User: A lone aspartate sits among the mostly uncharged residues of a largely helical site on ribosomal RNA small subunit methyltransferase I, from the Terrabacteria group. How does this nanobody meet it?

Target: MSTLFVVATPIGNLEDVSARALRVLGEVGAIAAEDTRVTARLLARHGIRKPLISYRAPVERRGLPRVLSALDAGDVALVSDAGTPTLSDPGDALVGAAWAAGHKVVPIPGPSAIAAALSVAGLGGPGFTFIGYLPRKPGEMRRLLATLADDPKPTVAFESPYRIKRSLAVVDEVLPDRPLALARELTKVHEQVLRGTAAEVASALGDNVRGEITLVIGGKTKG

Starting nanobody: AVQLQASGGGFVQPGGSLRLSCAASGFTVYDYSMGWFRQAPGKEREFVSAIMANIDYAYYADSVKGRFTISRDNSKNTVYLQMNSLRAEDTATYYCAALDPYYPYKNFNTNAEYWGQGTQVTVSS

Computed backbone of the complex, before any changes:
Amino acid sequence: MSTLFVVATPIGNLEDVSARALRVLGEVGAIAAEDTRVTARLLARHGIRKPLISYRAPVERRGLPRVLSALDAGDVALVSDAGTPTLSDPGDALVGAAWAAGHKVVPIPGPSAIAAALSVAGLGGPGFTFIGYLPRKPGEMRRLLATLADDPKPTVAFESPYRIKRSLAVVDEVLPDRPLALARELTKVHEQVLRGTAAEVASALGDNVRGEITLVIGGKTKG
Amino acid sequence: AVQLQASGGGFVQPGGSLRLSCAASGFTVYDYSMGWFRQAPGKEREFVSAIMANIDYAYYADSVKGRFTISRDNSKNTVYLQMNSLRAEDTATYYCAALDPYYPYKNFNTNAEYWGQGTQVTVSS
């Protein structure tokens, strides 16, 4: 029996790695990584040299057996490209496999774009819903937004910078008065948090949107 | 209806080989951790081998490691146990079982959802 450590990593600023994450990354026998090049950059900054095993599924199914084989020999750390593993990434299958094999699974807390965006949005409610990425098709997007019309909980979603203007236009159509918070480039030099209606946020973004987007759609207010 | 049908047992001399089959109906073997167990008269049921759900990775009891191989054919919904270099102490009734991968494979006796009827393996000179 070994331990699989599920290790949160920075979402944009390398200073955000915890001391405990660094210790664990330096102590494990191997690191399971989504993109081994992204992880190697973090490790090199901190002088850590460890075998890296790619676990990017469903693209490469051989990754899971290699990680289980490493777990049978000693402790392994699981990291994603950014933030907390298994939230909107393929690491969940590995966590399930580690449990089924009888290993311990231990979280190493740290950064999450979801938590960061919610903490600054000012749109708190009786909980929240995270839905992953916004739907790409406008019809699906309209149907989703219609379900939010009476929802008292805020909804958190990711969106690409290339699609955010189109998505905001659909939000403006369906929920024109709903307060939003848009967080982009969290923890980075060009960090931006915008609040307002969909139309107001779209205007404030300008023409050349870059970086990863976390959108918080406020819940229905009590009137 | 869910069934696990174990077959392929028989009488064999020491050093011989047998291949056990466990055909499943009513569920998909790929979605379960599939295991083989054996019980000799007067002894408790013991773990032989397991193949993990959704992954080509297997575990073996120390007593059979290197001699037995578990495998799975998803197109036939069947799990196999290839038993080579058989010894008198391998004589037992062999059972197959299915376990939800939520549970560790070592917890088969407590948490297995389905058990097959046994097939007898007798190794004698």
């Amino acid at each position: 029996m070994s331990t699989l450590f599920v290790v949160a990593t920075p979402i944009g600023n390398l200073e955000d790695v915890s001391a405990r994450a660094l210790r664990v990354l330096g102590e494990v026998g191997a690191i399971a990584a989504e993109d081994t090049r992204v992880t190697a950059r973090l490790l090199a900054r901190h002088g850590i040299r460890k075998p890296l095993i790619s676990y990017r599924a469903p693209v490469e199914r051989r990754g899971l057996p290699r990680v289980l084989s490493a777990l049978d020999a000693g402790d392994v750390a699981l990291v994603s490209d950014a933030g907390t593993p298994t939230l909107s990434d393929p690491g969940d299958a590995l966590v399930g496999a580690a449990w089924a094999a009888g290993h311990k699974v231990v979280p190493i807390p740290g950064p999450s774009a979801i938590a960061a965006a919610l903490s600054v949005a000012g749109l708190g409610g009786p909980g929240f819903t995270f839905i992953g990425y916004l739907p790409r098709k406008p019809g699906e997007m309209r149907r989703l937004l219609a379900t939010l019309a009476d929802d008292p909980k805020p909804t958190v979603a990711f969106e690409s910078p290339y699609r955010i203007k189109r998505s905001l236009a659909v939000v403006d159509e369906v929920l024109p008065d709903r307060p939003l918070a848009l967080a982009r480039e969290l923890t980075k030099v060009h960090e931006q948090v915008l609040r307002g209606t969909a139309a107001e946020v779209a205007s404030a973004l300008g023409d050349n949107v870059r970086g990863e987007i976390t959108l918080v759609i406020g819940g229905k207010t009590k009137g | 209806a869910v069934q696990l049908q174990a077959s392929g047992g028989g009488f064999v001399q020491p050093g011989g080989s047998l291949r056990l089959s466990c055909a499943a109906s009513g569920f998909t073997v790929y979605d379960y951790s599939m295991g083989w167990f054996r019980q000799a008269p007067g002894k408790e049921r013991e773990f032989v081998s397991a193949i993990m759900a959704n992954i080509d990775y297997a575990y073996y009891a120390d007593s059979v490691k290197g001699r037995f191989t578990i495998s799975r054919d998803n197109s036939k919904n069947t799990v196999y146990l290839q038993m080579n270099s058989l010894r008198a102490e391998d004589t037992a009734t062999y059972y197959c079982a299915a376990l939800d991968p939520y549970y560790p494979y070592k917890n088969f006796n407590t948490n297995a959802e389905y058990w097959g009827q046994g097939t007898q393996v007798t190794v004698s000179s």

Advisor: All structures and outcomes here are computed, with no binder made or measured. In the binder's CDR2, Y57 and Y59 both hydrogen-bond to that aspartate, target D72. Binder I55 rests against target L64, P65 and L68, and binder M52 against target A100 and A101. In CDR3, P104 covers target G102, while Y105 makes a backbone-to-backbone hydrogen bond with target A100. This design is the first baseline.

User: Suppose the binder takes P104N. What happens to binding?

Advisor: Predicted binding decreases sharply. Proline lies against target G102 in a loop, whereas the asparagine candidate has no reliable placement. The rigid ring may both shape CDR3 and fit the backbone that glycine leaves exposed.

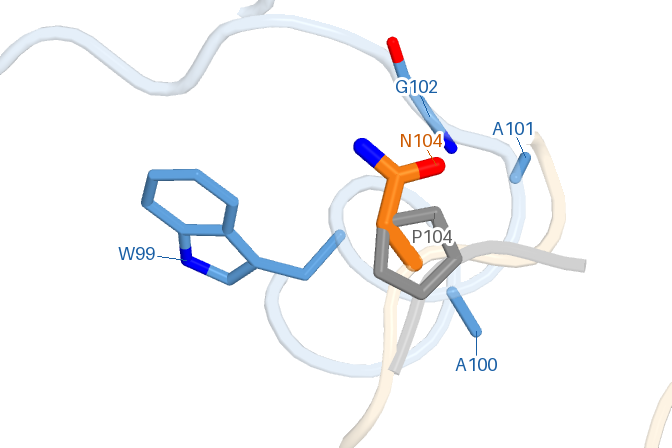
P104N is overlaid on the earlier pose, with the old side chain gray, the new one orange, and target W99, A100, A101 and G102 blue. In every panel, a dashed line is a polar contact in that particular model; some don't hold up in repeat predictions, and the text doesn't count them.

User: Is binding lost with Y57L?

Advisor: Yes, predicted binding declines steeply. Tyrosine spans target P65, L68 and S69 and bonds to D72. With leucine, no convincing complex forms, perhaps because it is shorter and cannot make that bond.

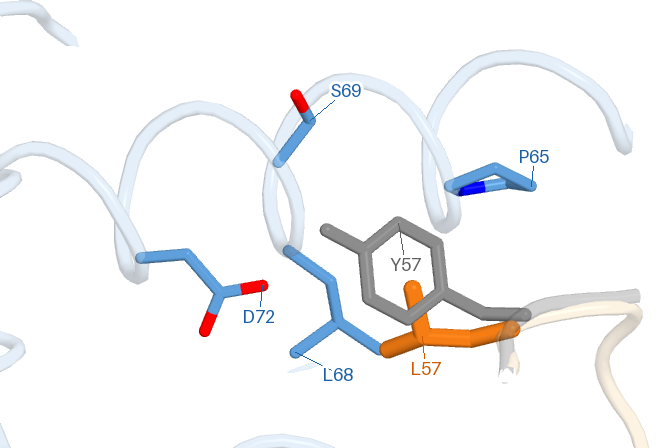
Y57L is overlaid on the earlier pose beside target P65, L68, S69 and D72.

User: Choose one label for Y59A: beneficial, detrimental, or neutral.

Advisor: Strongly detrimental, as modelled. Alanine removes both the ring contacting target D72 and A101 and the hydroxyl bonding to D72, and the docking becomes uncertain. Either loss could be responsible.

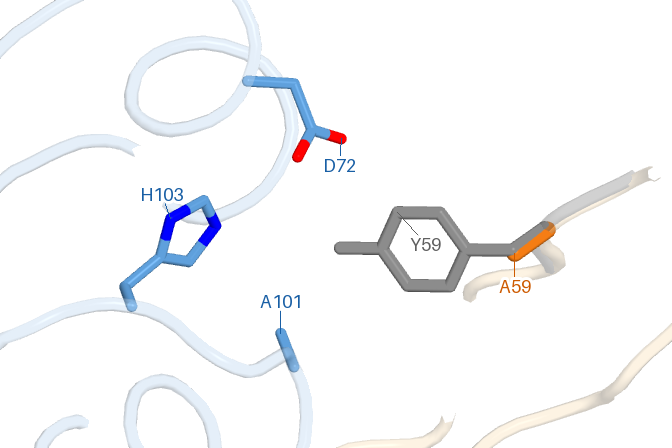
Y59A is overlaid on the earlier pose beside target D72, A101 and H103.

User: What happens when M52V and I55V come together?

Advisor: Predicted binding increases, and this candidate becomes the baseline. Binder V55 keeps isoleucine's contacts with target L64, P65 and L68, a nonpolar patch suited to either residue. Binder V52 only grazes target A97 and A100, where methionine pressed against A100 and A101. The contacts don't explain the gain, and neither substitution can be credited alone.

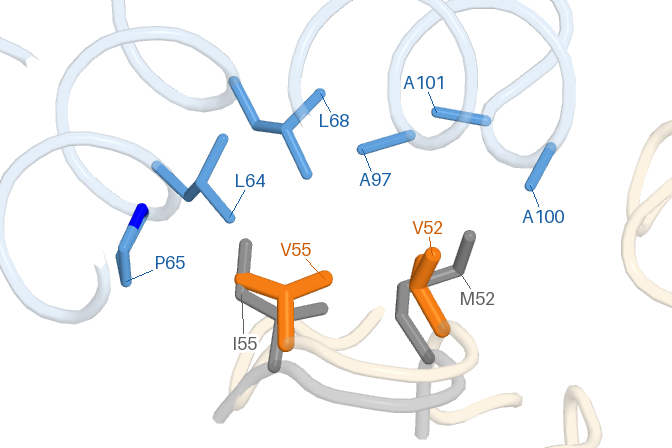
M52V and I55V appear with target L64, P65, L68, A97, A100 and A101.

User: Is binding lost with S33T?

Advisor: No, a gain is predicted, and T33 joins the baseline. Serine and threonine at this CDR1 position both just brush target A100. The added methyl might steady the loop, but no new contact accounts for the improvement.

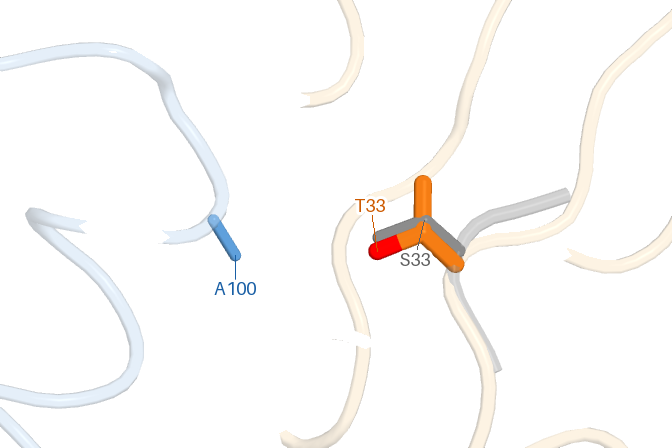
S33T appears with target A100.

User: Is Y57I beneficial, detrimental, or neutral?

Advisor: Heavily detrimental in the prediction. Tyrosine lies along target P65, L68, S69 and D72, bonding to the aspartate, while isoleucine yields no dependable arrangement. Hydrophobicity alone seems insufficient here.

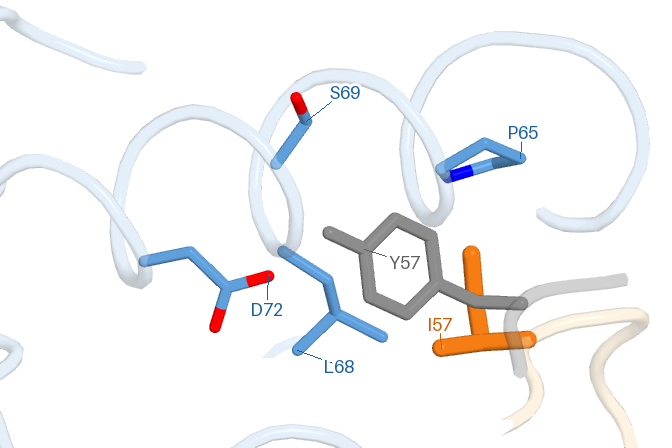
Y57I appears with target P65, L68, S69 and D72.

User: What happens to binding with Y103R?

Advisor: Computed binding falls sharply. This CDR3 tyrosine only skims target A100, yet arginine leaves the binder without a trustworthy position. So little contact cannot explain the loss, which may involve the loop's own shape.

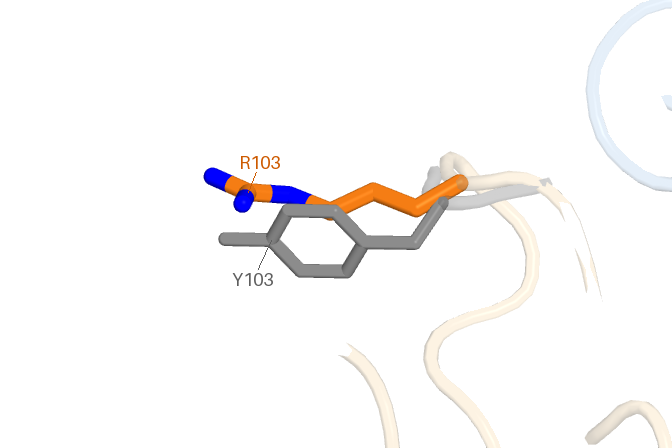
Y103R is shown with no target residue close enough to draw.

User: Is binding lost with Y57K?

Advisor: Yes, predicted binding declines. Lysine keeps contact with target L68, hydrogen-bonds to S69 and forms a salt bridge with D72. However, tyrosine's broader packing, including on target P65, disappears, and binder Y30 loses the hydrogen bond and packing it has with target R61 in the baseline. Pairing the charges apparently compensates only in part.

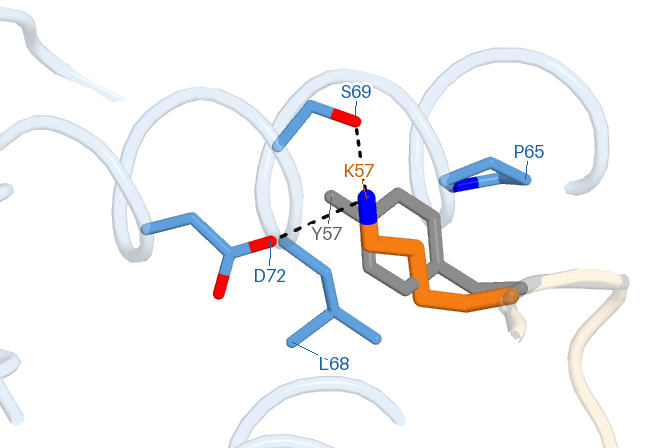
Y57K appears with target P65, L68, S69 and D72.

User: Which label fits V55Y: beneficial, detrimental, or neutral?

Advisor: Detrimental, by a large predicted margin. Valine nestles against target L64, P65 and L68, but tyrosine gives no credible docking. A patch that accommodates valine and isoleucine probably lacks room for the ring.

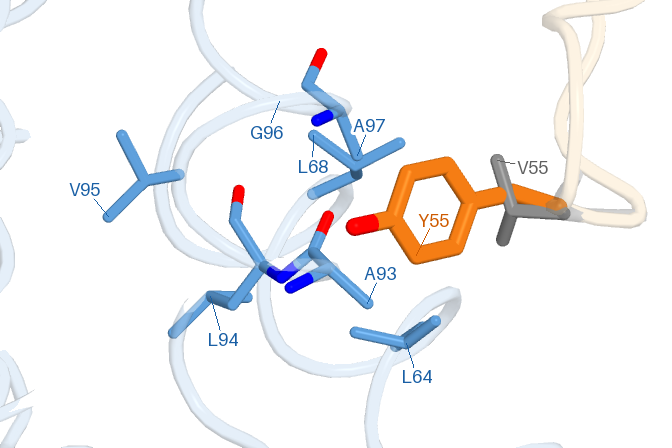
V55Y is overlaid on the earlier pose near target residues including L64, L68, G96 and A97.

User: Suppose Y103M is introduced. What happens?

Advisor: Modelled binding drops steeply. Tyrosine's light touch on target A100 gives way to an unresolved complex. Since methionine is uncharged, arginine's charge is unlikely to be the whole problem at this position.

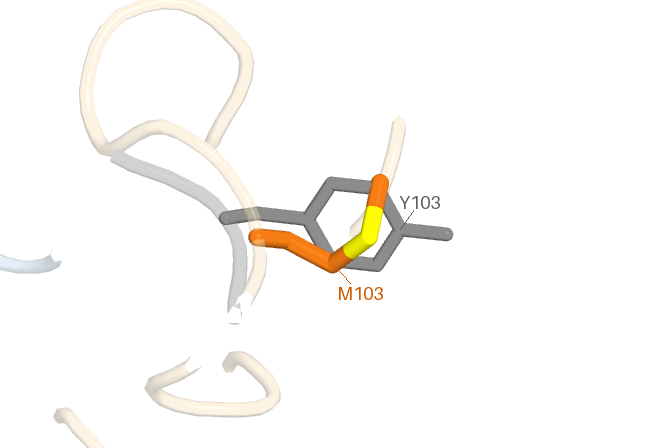
Y103M is overlaid on the earlier pose, with no target residue near enough to draw.

User: Does Y57F cost any binding?

Advisor: Yes, predicted binding declines greatly. Phenylalanine preserves the packing against target P65, L68, S69 and D72, but lacks the hydroxyl that bonds to D72. That is the only chemical difference, so the hydrogen bond appears to matter a great deal.

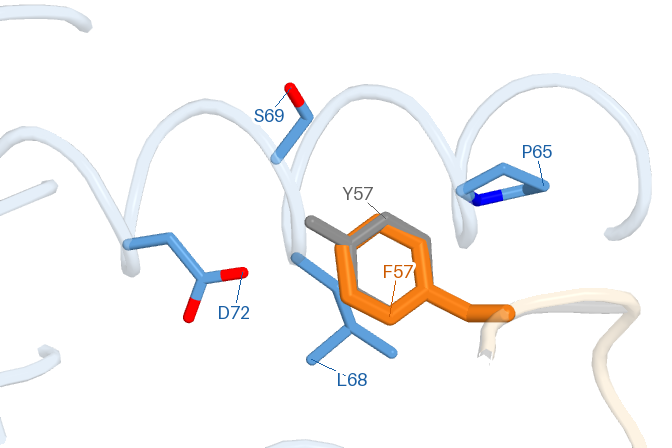
Y57F appears with target P65, L68, S69 and D72.

User: Choose a label for Y103F: beneficial, detrimental, or neutral.

Advisor: Neutral in the prediction, so the baseline keeps tyrosine. Both rings graze target A100, suggesting that this hydroxyl is dispensable. Binder Y30 also loses its hydrogen bond and packing with target R61, at little apparent cost.

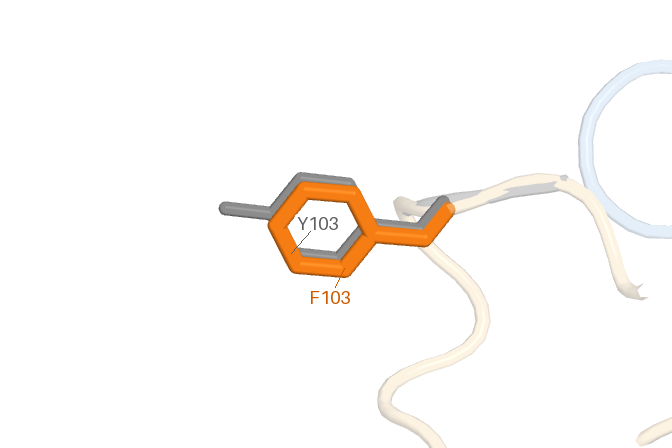
Y103F is shown with no target residue within drawing range.

User: What happens with Y57L on the current baseline?

Advisor: Predicted binding again decreases sharply. Without tyrosine's packing along the target helix and its bond to D72, the complex is uncertain. The substitutions at binder positions 33, 52 and 55 do not rescue leucine.

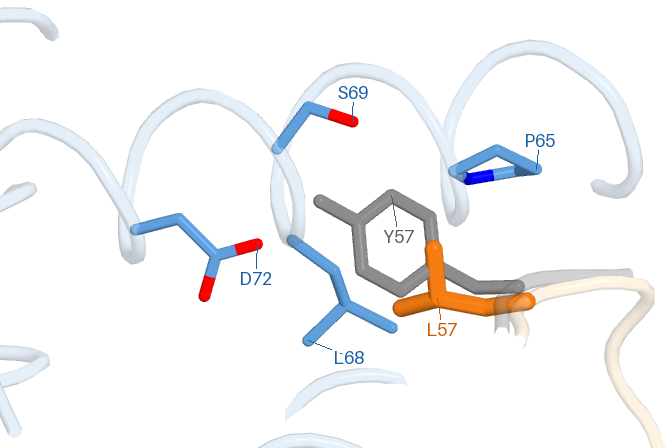
Y57L appears with target P65, L68, S69 and D72.

User: Is binding lost with V52L?

Advisor: No, it is predicted to improve, and L52 enters the baseline. Valine hardly reaches target A97 and A100, while leucine settles onto A100 and A101, as the original methionine does. Its extra length plausibly suits these small nonpolar residues. Binder Y57 also gains a hydrogen bond to the backbone of target S69, while binder Y30 stops packing against target R61.

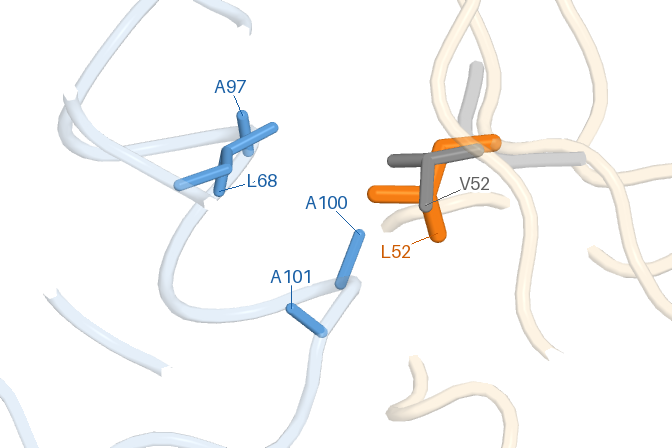
V52L appears with target L68, A97, A100 and A101.

User: Is P101E beneficial, detrimental, or neutral?

Advisor: Severely detrimental, as computed. This CDR3 proline lightly contacts target G96 and A100, and glutamate leaves no reliable binding mode. It may loosen the loop or bring a charge against a surface offering no partner.

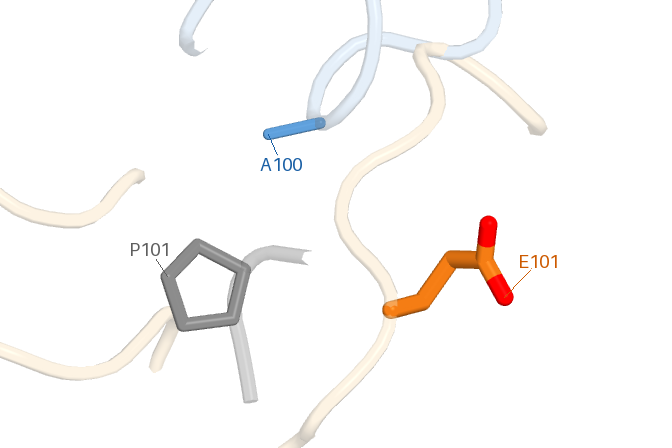
P101E is overlaid on the earlier pose beside target A100.

User: What happens to binding with Y103S?

Advisor: Expected binding decreases greatly. Serine brushes target A100 just as tyrosine does, so the contacts offer no explanation. With phenylalanine tolerated and arginine, methionine and serine disfavored, an aromatic ring probably supports CDR3 here.

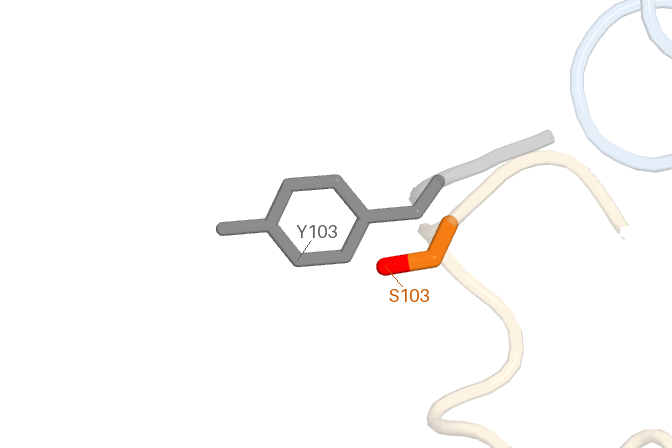
Y103S is shown with no target residue close enough to include.

User: Which candidate is best overall?

Advisor: The one carrying S33T, M52L and I55V relative to the start. It is predicted to bind far better than the starting nanobody, with a confidently modelled interface.

Its sequence: AVQLQASGGGFVQPGGSLRLSCAASGFTVYDYTMGWFRQAPGKEREFVSAILANVDYAYYADSVKGRFTISRDNSKNTVYLQMNSLRAEDTATYYCAALDPYYPYKNFNTNAEYWGQGTQVTVSS

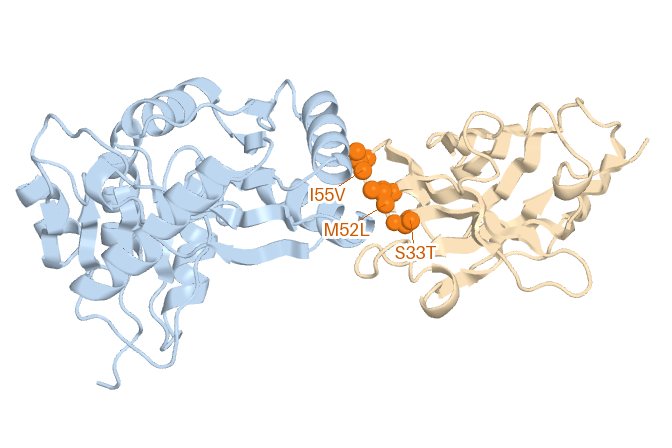
The whole complex shows the target in pale blue and the binder in pale orange, with the side chains changed by S33T, M52L and I55V as orange spheres.

User: What does this target want from a binder?

Advisor: The predictions favor tyrosines at binder positions 57 and 59, both hydrogen-bonding to target D72, with 57 apparently needing both ring and hydroxyl. They favor aliphatic side chains nearby: leucine at 52 against target A100 and A101, and a compact residue such as valine at 55 against target L64, P65 and L68. Threonine is preferred to serine at binder position 33.

In CDR3, they favor prolines at 101 and 104 and an aromatic ring at 103, with the backbone of Y105 bonding to target A100. They argue against replacing either D72-binding tyrosine, putting a bulky ring at 55, exchanging those prolines for polar residues, or removing the ring at 103.